# Substitutions in a minibinder against a CopG domain-containing protein

The target is the ribbon-helix-helix protein CopG domain-containing protein from Bacillota.

Target sequence: MEKKTLSIRVSDIALDKLQQLYYLEEERKKKYNESTLTKGEILEEAIDNYYAMKLDKDTGSDYLTRMNLMIQDALKQQNNQRDMTLNHILRYAMMSYEAGVTMLKNFRLPDEEKPKDFEDARNLVQNLDSIFEDSIYEKVAKELGEEVD

Starting binder sequence: SDDDDSEEGTYKFNMKFLEVMKKVSLDELAEYVKQKIMKLLKRAIKHRDDDDKREKIAKKVRMLIRMLNAYMLLTNNGFSKKKAAKVVKKIYMS

Predicted starting complex, target first:
């Protein structure tokens, strides 16, 4: 595929962001032994995403609407990166915890569905655990390094 | 102690939780777990560049939540505190 040169003036902040994105590609290559995007390819992906976002307002696609919400959420997190990012993560983790406790505190099964022995209890607990398999607390702990950088 | 992320330290952490579980009300237990989770998450943030430590802390948080949820579910549905704690121990500490 033939590539063309684009010469444009951008802020120093934009160049720093591009360089940081390129460093993430290099780390991903080292960690997963995968191909990486060049700086040009990173820009092409950013243009494609923004183009799709602009067209979503005209087409009404649920996918593009979901992508735009994800982009807005990422921008919001970036604007709160300082010390507030840590408190934001803790706040969401504790909100999820409180919702789970509130739900289970008063949960009652019909008498015929109540567990009677260990096997009934194990099955009931295993069903509950499947609901929490993608626990927000575990995800928050795993992602903290990425959010703080 | 709470800061010992080895398998033995994690076992002791979980055994302490089982003992508290039998002694306190559900509201007191939920507050106990809330405080432990907050402390663990703050420590995970402190060690954010250490993937191994972060993963071990996440496993502790996940286990606390699963054990608490199982205990609440069982005690709300016909199990005594002692019986529910035994079941939780058998499921998660075997």
């Amino acid at each position: 595929m033939e590539k063309k040169t684009l010469s444009i003036r951008v802020s120093d902040i934009a160049l720093d962001k591009l360089q940081q994105l390129y460093y993430l590609e290099e780390e991903r290559k080292k960690k997963y032994n995968e191909s990486t995007l060049t700086k040009g390819e990173i820009l092409e992906e950013a243009i494609d995403n923004y183009y799709a976002m602009k067209l979503d307002k005209d087409t009404g696609s649920d996918y593009l609407t979901r992508m735009n919400l994800m982009i807005q959420d990422a921008l919001k997190q970036q604007n709160n990166q300082r010390d507030m990012t840590l408190n934001h993560i803790l706040r969401y983790a504790m909100m999820s915890y409180e919702a789970g406790v509130t739900m289970l505190k008063n949960f009652r099964l019909p008498d015929e569905e109540k567990p009677k022995d260990f096997e009934d209890a194990r099955n009931l607990v295993q069903n509950l655990d499947s609901i929490f398999e993608d626990s927000i607390y575990e995800k928050v702990a795993k992602e903290l390094g990425e959010e703080v950088d | 102690s709470d800061d010992d992320d080895s398998e033995e330290g994690t076992y002791k952490f979980n055994m302490k939780f089982l003992e508290v579980m039998k002694k306190v009300s559900l509201d007191e237990l939920a507050e106990y777990v809330k405080q432990k989770i907050m402390k663990l998450l703050k420590r995970a943030i402190k060690h954010r560049d250490d993937d191994d430590k972060r993963e071990k802390i996440a496993k502790k948080v996940r286990m606390l939540i699963r054990m608490l949820n199982a205990y609440m579910l069982l005690t709300n549905n016909g199990f005594s505190k002692k019986k529910a704690a035994k079941v939780v121990k058998k499921i998660y500490m075997s």

All structures and outcomes described here are computational predictions, and none has been tested by experiment.

## Asp27Leu

Under Asp27Leu, in binder helix 2, interaction with the target is predicted to be favoured over that of the starting design. The aspartate forms a salt bridge with target Lys105, whereas leucine has no stable partner. Contacts appear elsewhere, including binder Ala58 with target Ile89, but the local change does not explain the gain. This candidate becomes the incumbent, the best design so far and the basis for comparison.

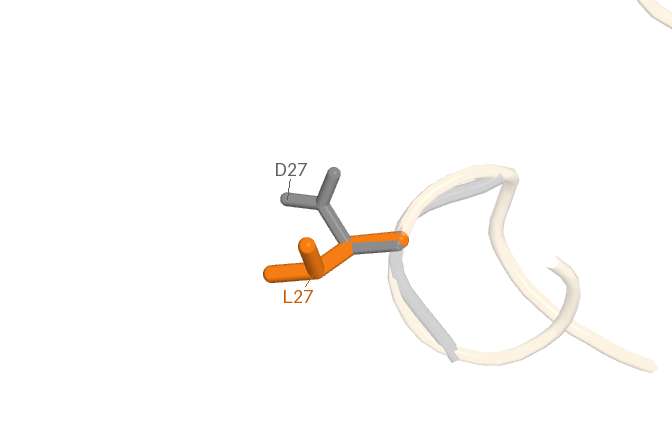
Asp27Leu, with the old binder overlaid on the new pose, the old side chain gray and the new orange; target residues, blue in close-ups, are too distant to appear here. Each close-up shows one of several predicted models, with close polar atoms joined by dashes; the description keeps to bonds found in a majority of the models.

## Met72Ile

With Met72Ile in helix 3, the binder is expected to bind less strongly than the incumbent. Methionine lies against target Gly100, Val101, Leu104 and Lys105. Isoleucine no longer reaches Gly100, and binder residues 30, 33 and 37 lose contact with target Tyr97. A shorter, β-branched side chain probably fits this helical surface less well. Met72 stays.

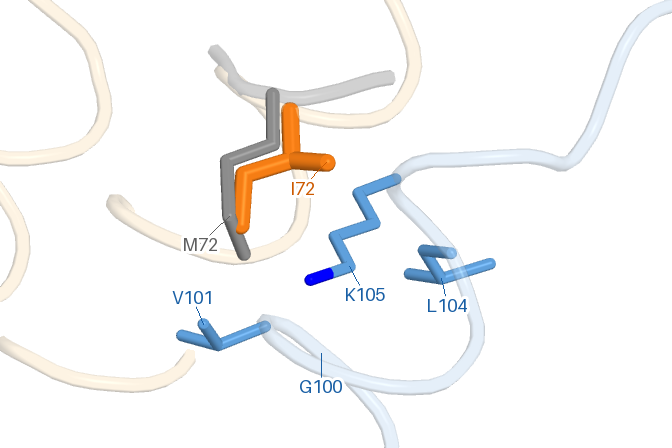
Met72Ile beside target Gly100, Val101, Leu104 and Lys105.

## Lys34Leu

Variant Lys34Leu, in helix 2, is predicted to be affinity-lowering. Either side chain touches target Tyr63 and Tyr97, so the immediate partners do not account for the result. Elsewhere, binder Arg54 gains a salt bridge with target Asp83, while contacts with target Asn33, Met70 and Leu90 are lost. The incumbent keeps Lys34.

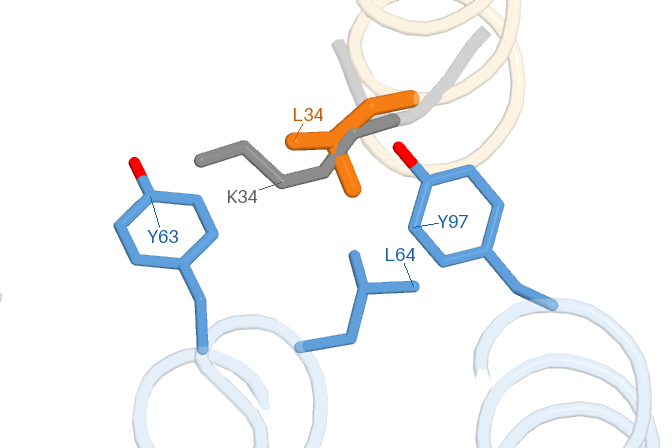
Lys34Leu with target Tyr63, Leu64 and Tyr97.

## Asn77Tyr

Under Asn77Tyr, in the loop after helix 3, the modelled interaction is strongly disfavoured. Asparagine hydrogen-bonds to the backbone of target Phe107 and Leu109 and rests against Leu109. The tyrosine candidate cannot be placed reliably on the target, so its contacts are unknown. A bulky ring presumably cannot reproduce the bonds that a compact amide makes to this target loop. Asn77 is retained.

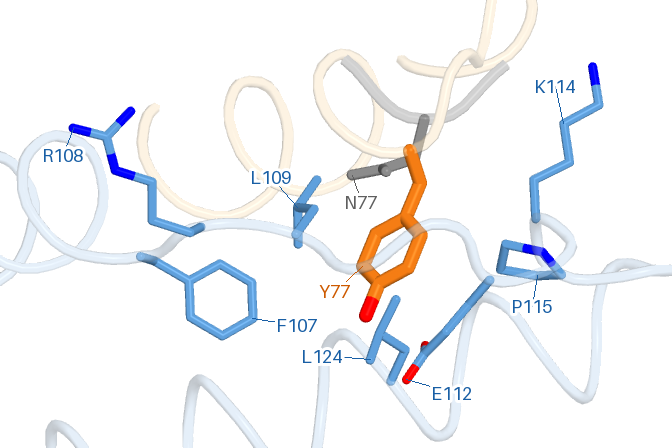
Asn77Tyr among target residues including Phe107, Arg108, Leu109 and Pro115.

## Leu41Met/Val87Tyr

If the binder carries Leu41Met/Val87Tyr, it is predicted to bind more strongly. In helix 2, methionine keeps the leucine's contact with target Leu90 but loses Ala93. In helix 4, valine touches only target Phe118, whereas tyrosine also reaches Asp117 and Ala121 and hydrogen-bonds to the Phe118 backbone. This broader footprint is a plausible source of the gain, although neither substitution is examined alone. Both enter the incumbent.

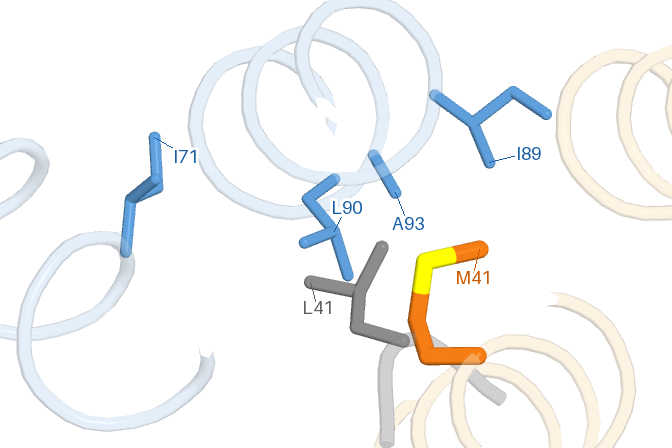
Leu41Met with target Ile71, Ile89, Leu90 and Ala93.

## Leu27Asp

The reversion Leu27Asp is computed to be roughly affinity-preserving. Aspartate restores the salt bridge with target Lys105 where leucine makes no lasting contact. Taken with the forward substitution, this suggests that the bridge adds little, perhaps because pairing the charges barely repays the cost of desolvating them. Leu27 remains in the incumbent.

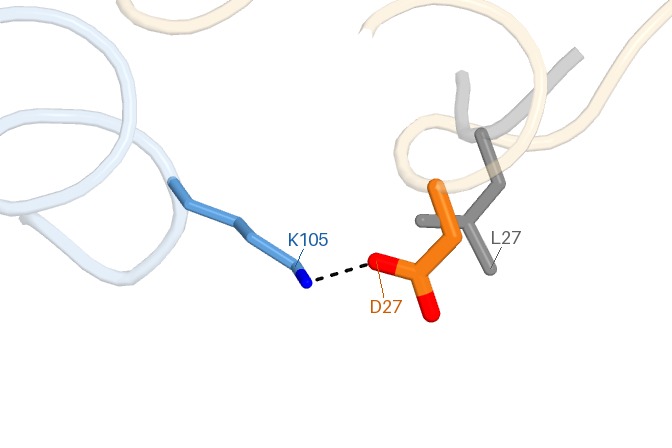
Leu27Asp next to target Lys105.

## Tyr32Ile/Asn76Ala

Under Tyr32Ile/Asn76Ala, interaction is predicted to be heavily disfavoured. Binder Tyr32, in helix 2, touches the target's own Tyr32, a contact that isoleucine does not sustain. Binder Asn76, at the end of helix 3, hydrogen-bonds to the backbone of target Leu104 and Lys105 and also to Arg108; alanine merely grazes Arg108. The binder shifts, and its residues 30, 33 and 34 leave target Tyr97. Either substitution may contribute, and neither is kept.

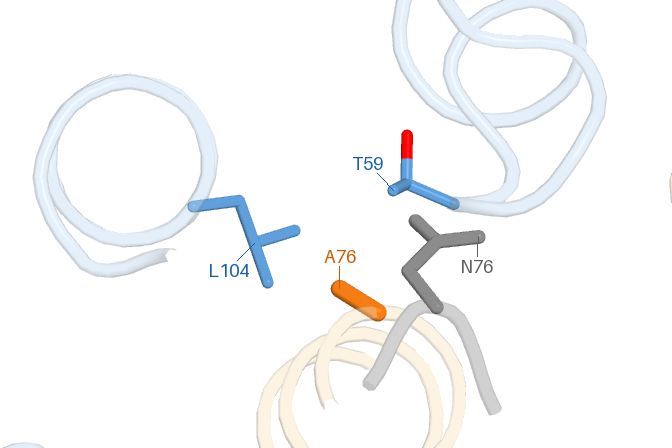
Asn76Ala with target Thr59 and Leu104, the old binder overlaid on the new pose.

## Asn76Asp/Phe79Arg

With Asn76Asp/Phe79Arg, the binder is expected to bind far less strongly. In the incumbent, Asn76 bonds to the target backbone, and loop residue Phe79 lies against target Pro115, Lys116 and Ala121. No dependable arrangement of the complex emerges for the candidate. Aspartate lacks the amide's hydrogen-bond donor, and arginine replaces an aromatic surface with a charge, but their effects cannot be separated here. The incumbent stands.

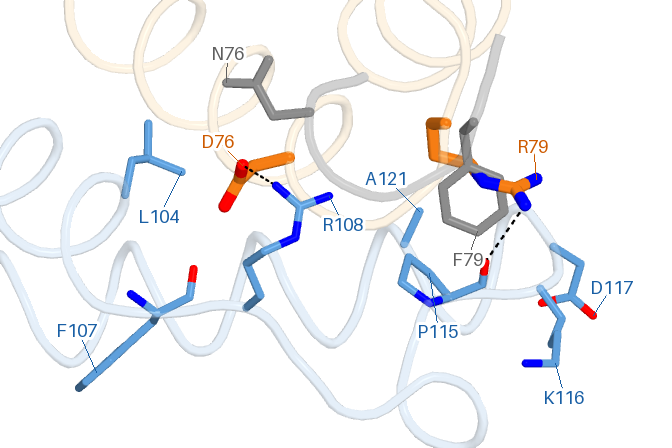
Asn76Asp/Phe79Arg with target residues including Leu104, Arg108, Pro115, Lys116 and Ala121.

## Val20Ile/Asn76Leu

Variant Val20Ile/Asn76Leu is modelled as sharply affinity-lowering. In helix 1, isoleucine loses the valine's contact with target Tyr32. Leucine at binder position 76 touches target Leu104, but its side chain cannot form the asparagine's hydrogen bonds. The binder again shifts, giving up helix 2 contacts with target Tyr97 while its Glu31 pairs with target Arg66. The loss cannot be assigned to one substitution, and both are dropped.

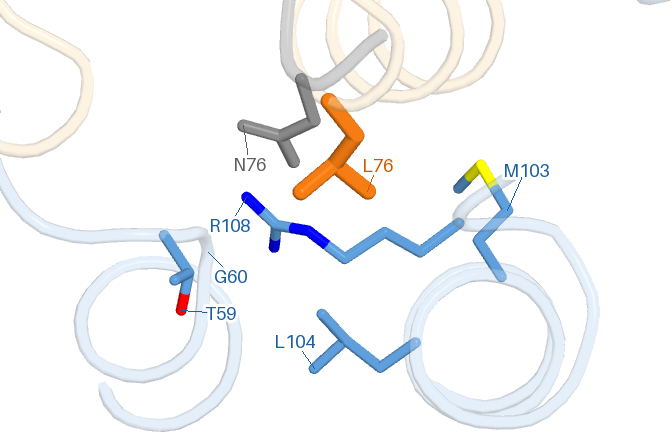
Asn76Leu with target Thr59, Gly60, Met103, Leu104 and Arg108, the old binder overlaid on the new pose.

## Asn76Val

Under Asn76Val alone, the predicted interaction is disfavoured. Valine stays against target Arg108 but makes none of the asparagine's hydrogen bonds. The binder moves, and its residues 30, 33 and 34 once more lose target Tyr97. Because a single substitution suffices for this shift, the amide appears to help hold the binder in register. Asn76 stays.

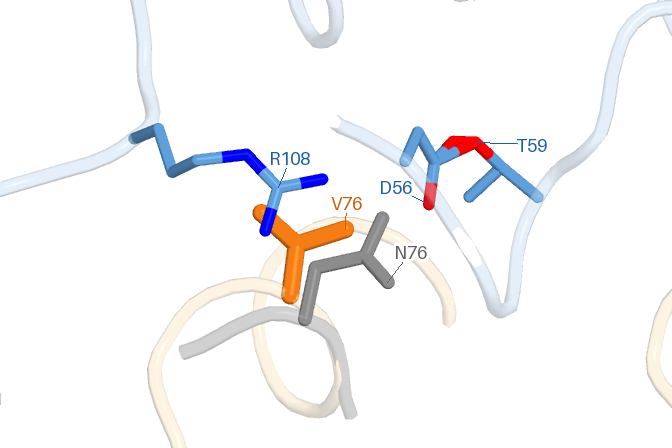
Asn76Val with target Asp56, Thr59 and Arg108, the old binder overlaid on the new pose.

## Glu28Leu

If helix 2 carries Glu28Leu, the binder is predicted to bind about as strongly as before. Glutamate forms a salt bridge with target Lys31, while leucine finds no consistent partner; binder Phe79 also loses target Ala121. Like the ion pair at binder position 27, this one seems dispensable. The incumbent keeps Glu28.

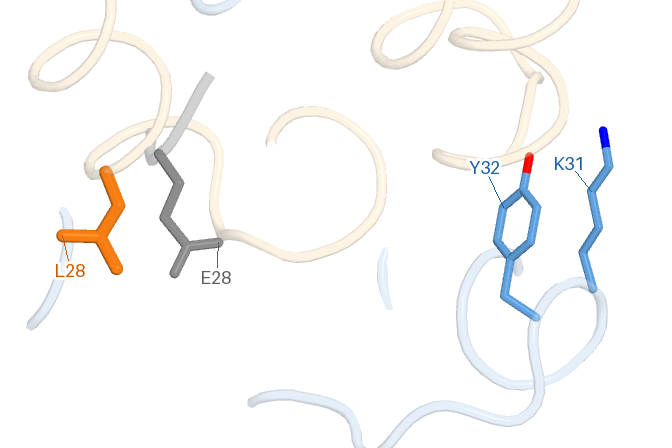
Glu28Leu near target Lys31 and Tyr32.

## Arg54Leu

Variant Arg54Leu, in helix 3, is predicted to be affinity-enhancing. Arginine only brushes target Asp83 and Leu86, whereas leucine settles against Thr85 and Ile89. A compact hydrophobic side chain probably suits this largely nonpolar patch better than a long, charged one. Binder Lys16 and Ile45 also gain contacts with target Asn33 and Ala74, respectively, although binder Ile65 loses target Ala93. Leu54 is carried forward.

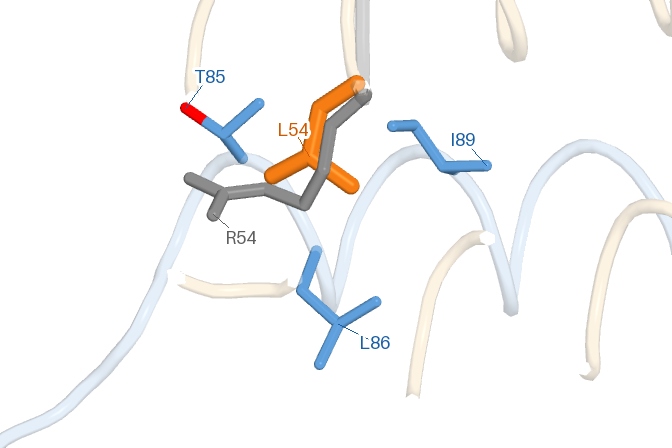
Arg54Leu with target Thr85, Leu86 and Ile89, the old binder overlaid on the new pose.

## Leu26Arg

Under Leu26Arg, in helix 2, interaction is expected to be disfavoured. Leucine rests against target Lys105, and arginine exchanges that contact for a hydrogen bond to the same residue's backbone. Binder Val61 and Met72 lose target Tyr92 and Val101, respectively. These losses, or a positive charge placed near a lysine, may outweigh the new bond. Leu26 is retained.

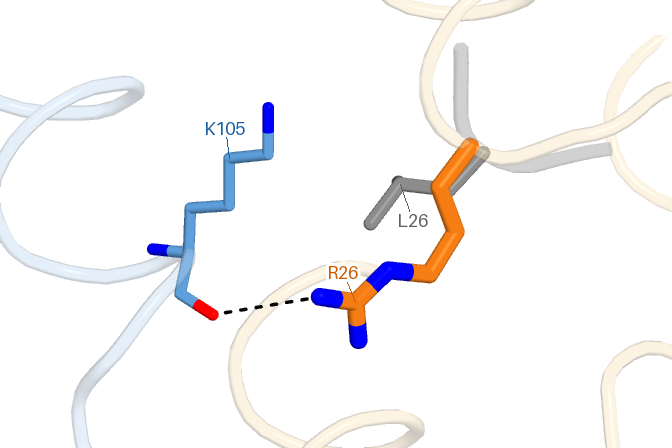
Leu26Arg beside target Lys105.

## Met41Phe/Ala44Trp

With Met41Phe/Ala44Trp in helix 2, the binder is predicted to bind less strongly. Phenylalanine keeps the methionine's contacts with target Ile71 and Leu90 but trades Met67 and Ala93 for Met94. Tryptophan meets target Leu86 and Leu90, where alanine scarcely reaches Leu86 and Ile89. Meanwhile binder Ile45 loses target Leu90, and binder Leu54 and Ala58 lose target Ile89, suggesting that the combined bulk displaces neighbouring packing. Neither substitution is adopted.

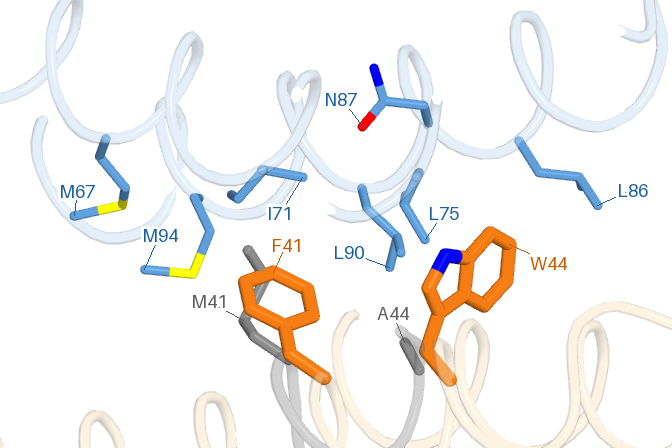
Met41Phe/Ala44Trp among target residues including Met67, Ile71, Leu86, Leu90 and Met94.

## Ala30Leu

Variant Ala30Leu, also in helix 2, is computed to be affinity-enhancing. Alanine contributes a hydrogen bond from its backbone to target Tyr97. Leucine preserves that bond and adds side-chain contact with target Tyr97 and Val101, probably filling nonpolar space that a methyl group leaves open. The gain comes despite binder Leu26 losing target Lys105 and binder Asn76 losing its backbone bond to target Arg108. Leu30 joins the incumbent.

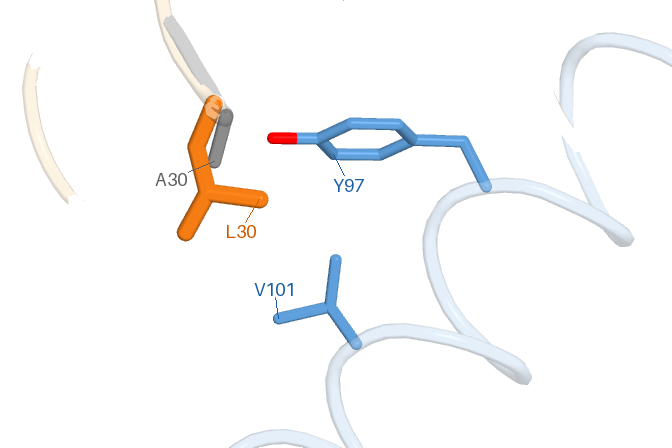
Ala30Leu with target Tyr97 and Val101.

## Arg62Phe

Under Arg62Phe, in helix 3, the modelled interaction is strongly disfavoured. Arginine lies along target Tyr92 and Glu133; phenylalanine keeps Tyr92 but contacts Ala93 in place of Glu133. Binder Leu30 also loses its packing against target Tyr97. The site may prefer a long, cationic side chain that can span an aromatic ring and an acidic neighbour, although no salt bridge is assigned to this arginine. Arg62 stays.

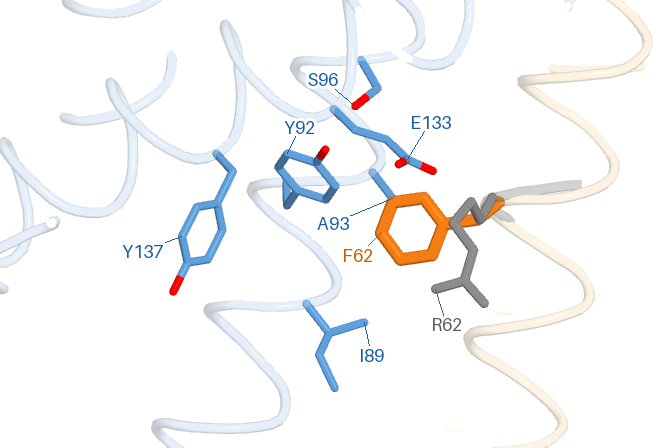
Arg62Phe with target Ile89, Tyr92, Ala93, Ser96, Glu133 and Tyr137.

## Asn76Asp

If the binder carries Asn76Asp alone, it is expected to bind far less strongly. Aspartate gains a salt bridge with target Arg108 but forfeits the hydrogen bonds to the backbone of target Leu104 and Lys105. Binder Leu30 and Lys34 also lose target Val101 and Tyr97, respectively. Aspartate is close to asparagine in shape, so the likely cause is that a carboxylate cannot donate hydrogen bonds to backbone carbonyls. The incumbent is unchanged.

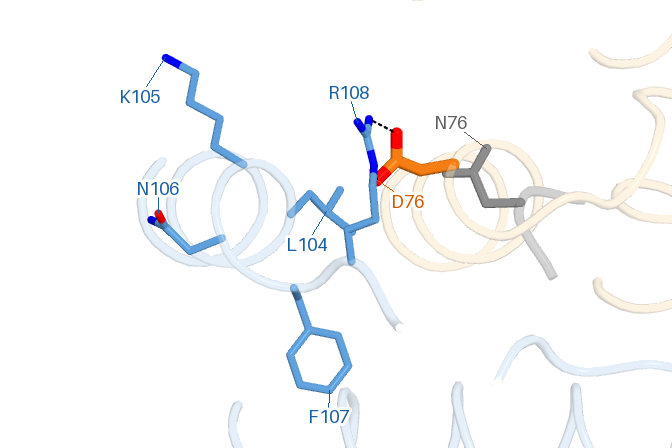
Asn76Asp beside target Leu104, Lys105, Asn106, Phe107 and Arg108.

## Lys42Ala

Variant Lys42Ala, in helix 2, is predicted to be affinity-lowering. Lysine forms a salt bridge with target Glu45 and lies against Met70, although it also sits near the like-charged target Arg66. Alanine retains only a marginal contact with Met70. The lysine's ion pair and aliphatic packing together appear to outweigh any repulsion, and Lys42 is kept.

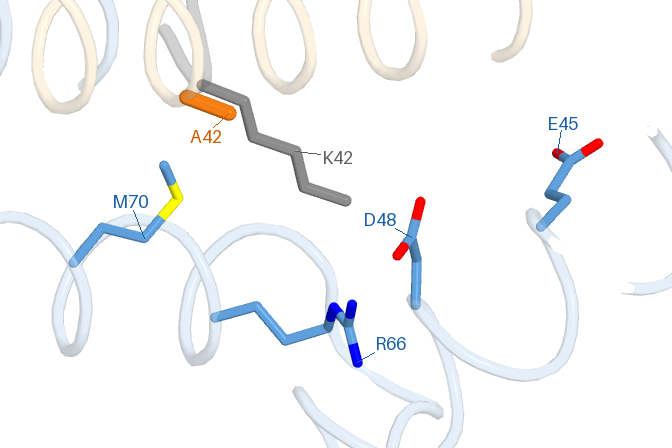
Lys42Ala with target Glu45, Asp48, Arg66 and Met70.

## Asp27Leu/Ala30Leu/Leu41Met/Arg54Leu/Val87Tyr

The best design overall combines these five substitutions. It is predicted to bind far better than the starting design, and its interface is modelled with confidence.

Final binder sequence: SDDDDSEEGTYKFNMKFLEVMKKVSLLELLEYVKQKIMKLMKRAIKHRDDDDKLEKIAKKVRMLIRMLNAYMLLTNNGFSKKKAAKYVKKIYMS

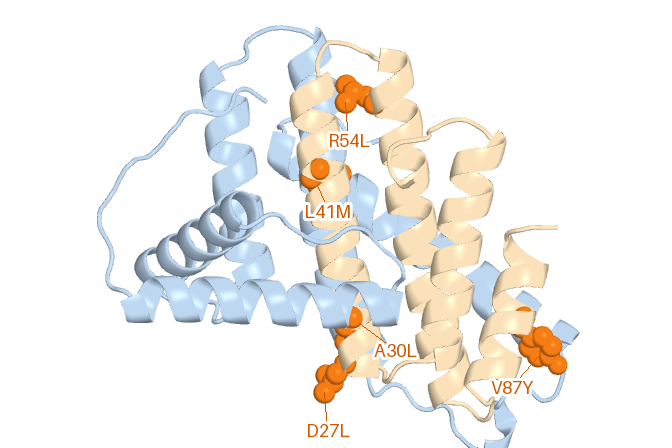
The whole final complex, with the target pale blue, the binder pale orange and the side chains that differ from the start as orange spheres.

The predictions most clearly favour asparagine at binder positions 76 and 77, where small amides bond to the target backbone between Leu104 and Leu109. Every candidate that replaces either one fares worse, usually by a large margin, whether the replacement is aliphatic, aromatic or acidic.

Along the target's helices, the predictions favour medium-sized nonpolar side chains on the binder: Leu30 against target Tyr97 and Val101, Leu54 against target Ile89, and unbranched Met72 against target Val101 and Leu104. Binder Met41, near target Leu90, and binder Tyr87, across target Asp117, Phe118 and Ala121, are favoured as a pair. Many poorer candidates lose contacts between helix 2 and target Tyr97, so these appear worth preserving.

The value of charge depends on position. Binder Lys42 and Arg62, which combine packing with an acidic partner, are preferred to the nonpolar replacements examined, as is Lys34 for less evident reasons. Salt bridges from binder positions 27 and 28 seem to add little. The predictions argue against arginine at binder positions 26 and 54, large aromatics at 41 and 44 together, and trading the backbone-directed hydrogen bonds of Asn76 for a salt bridge.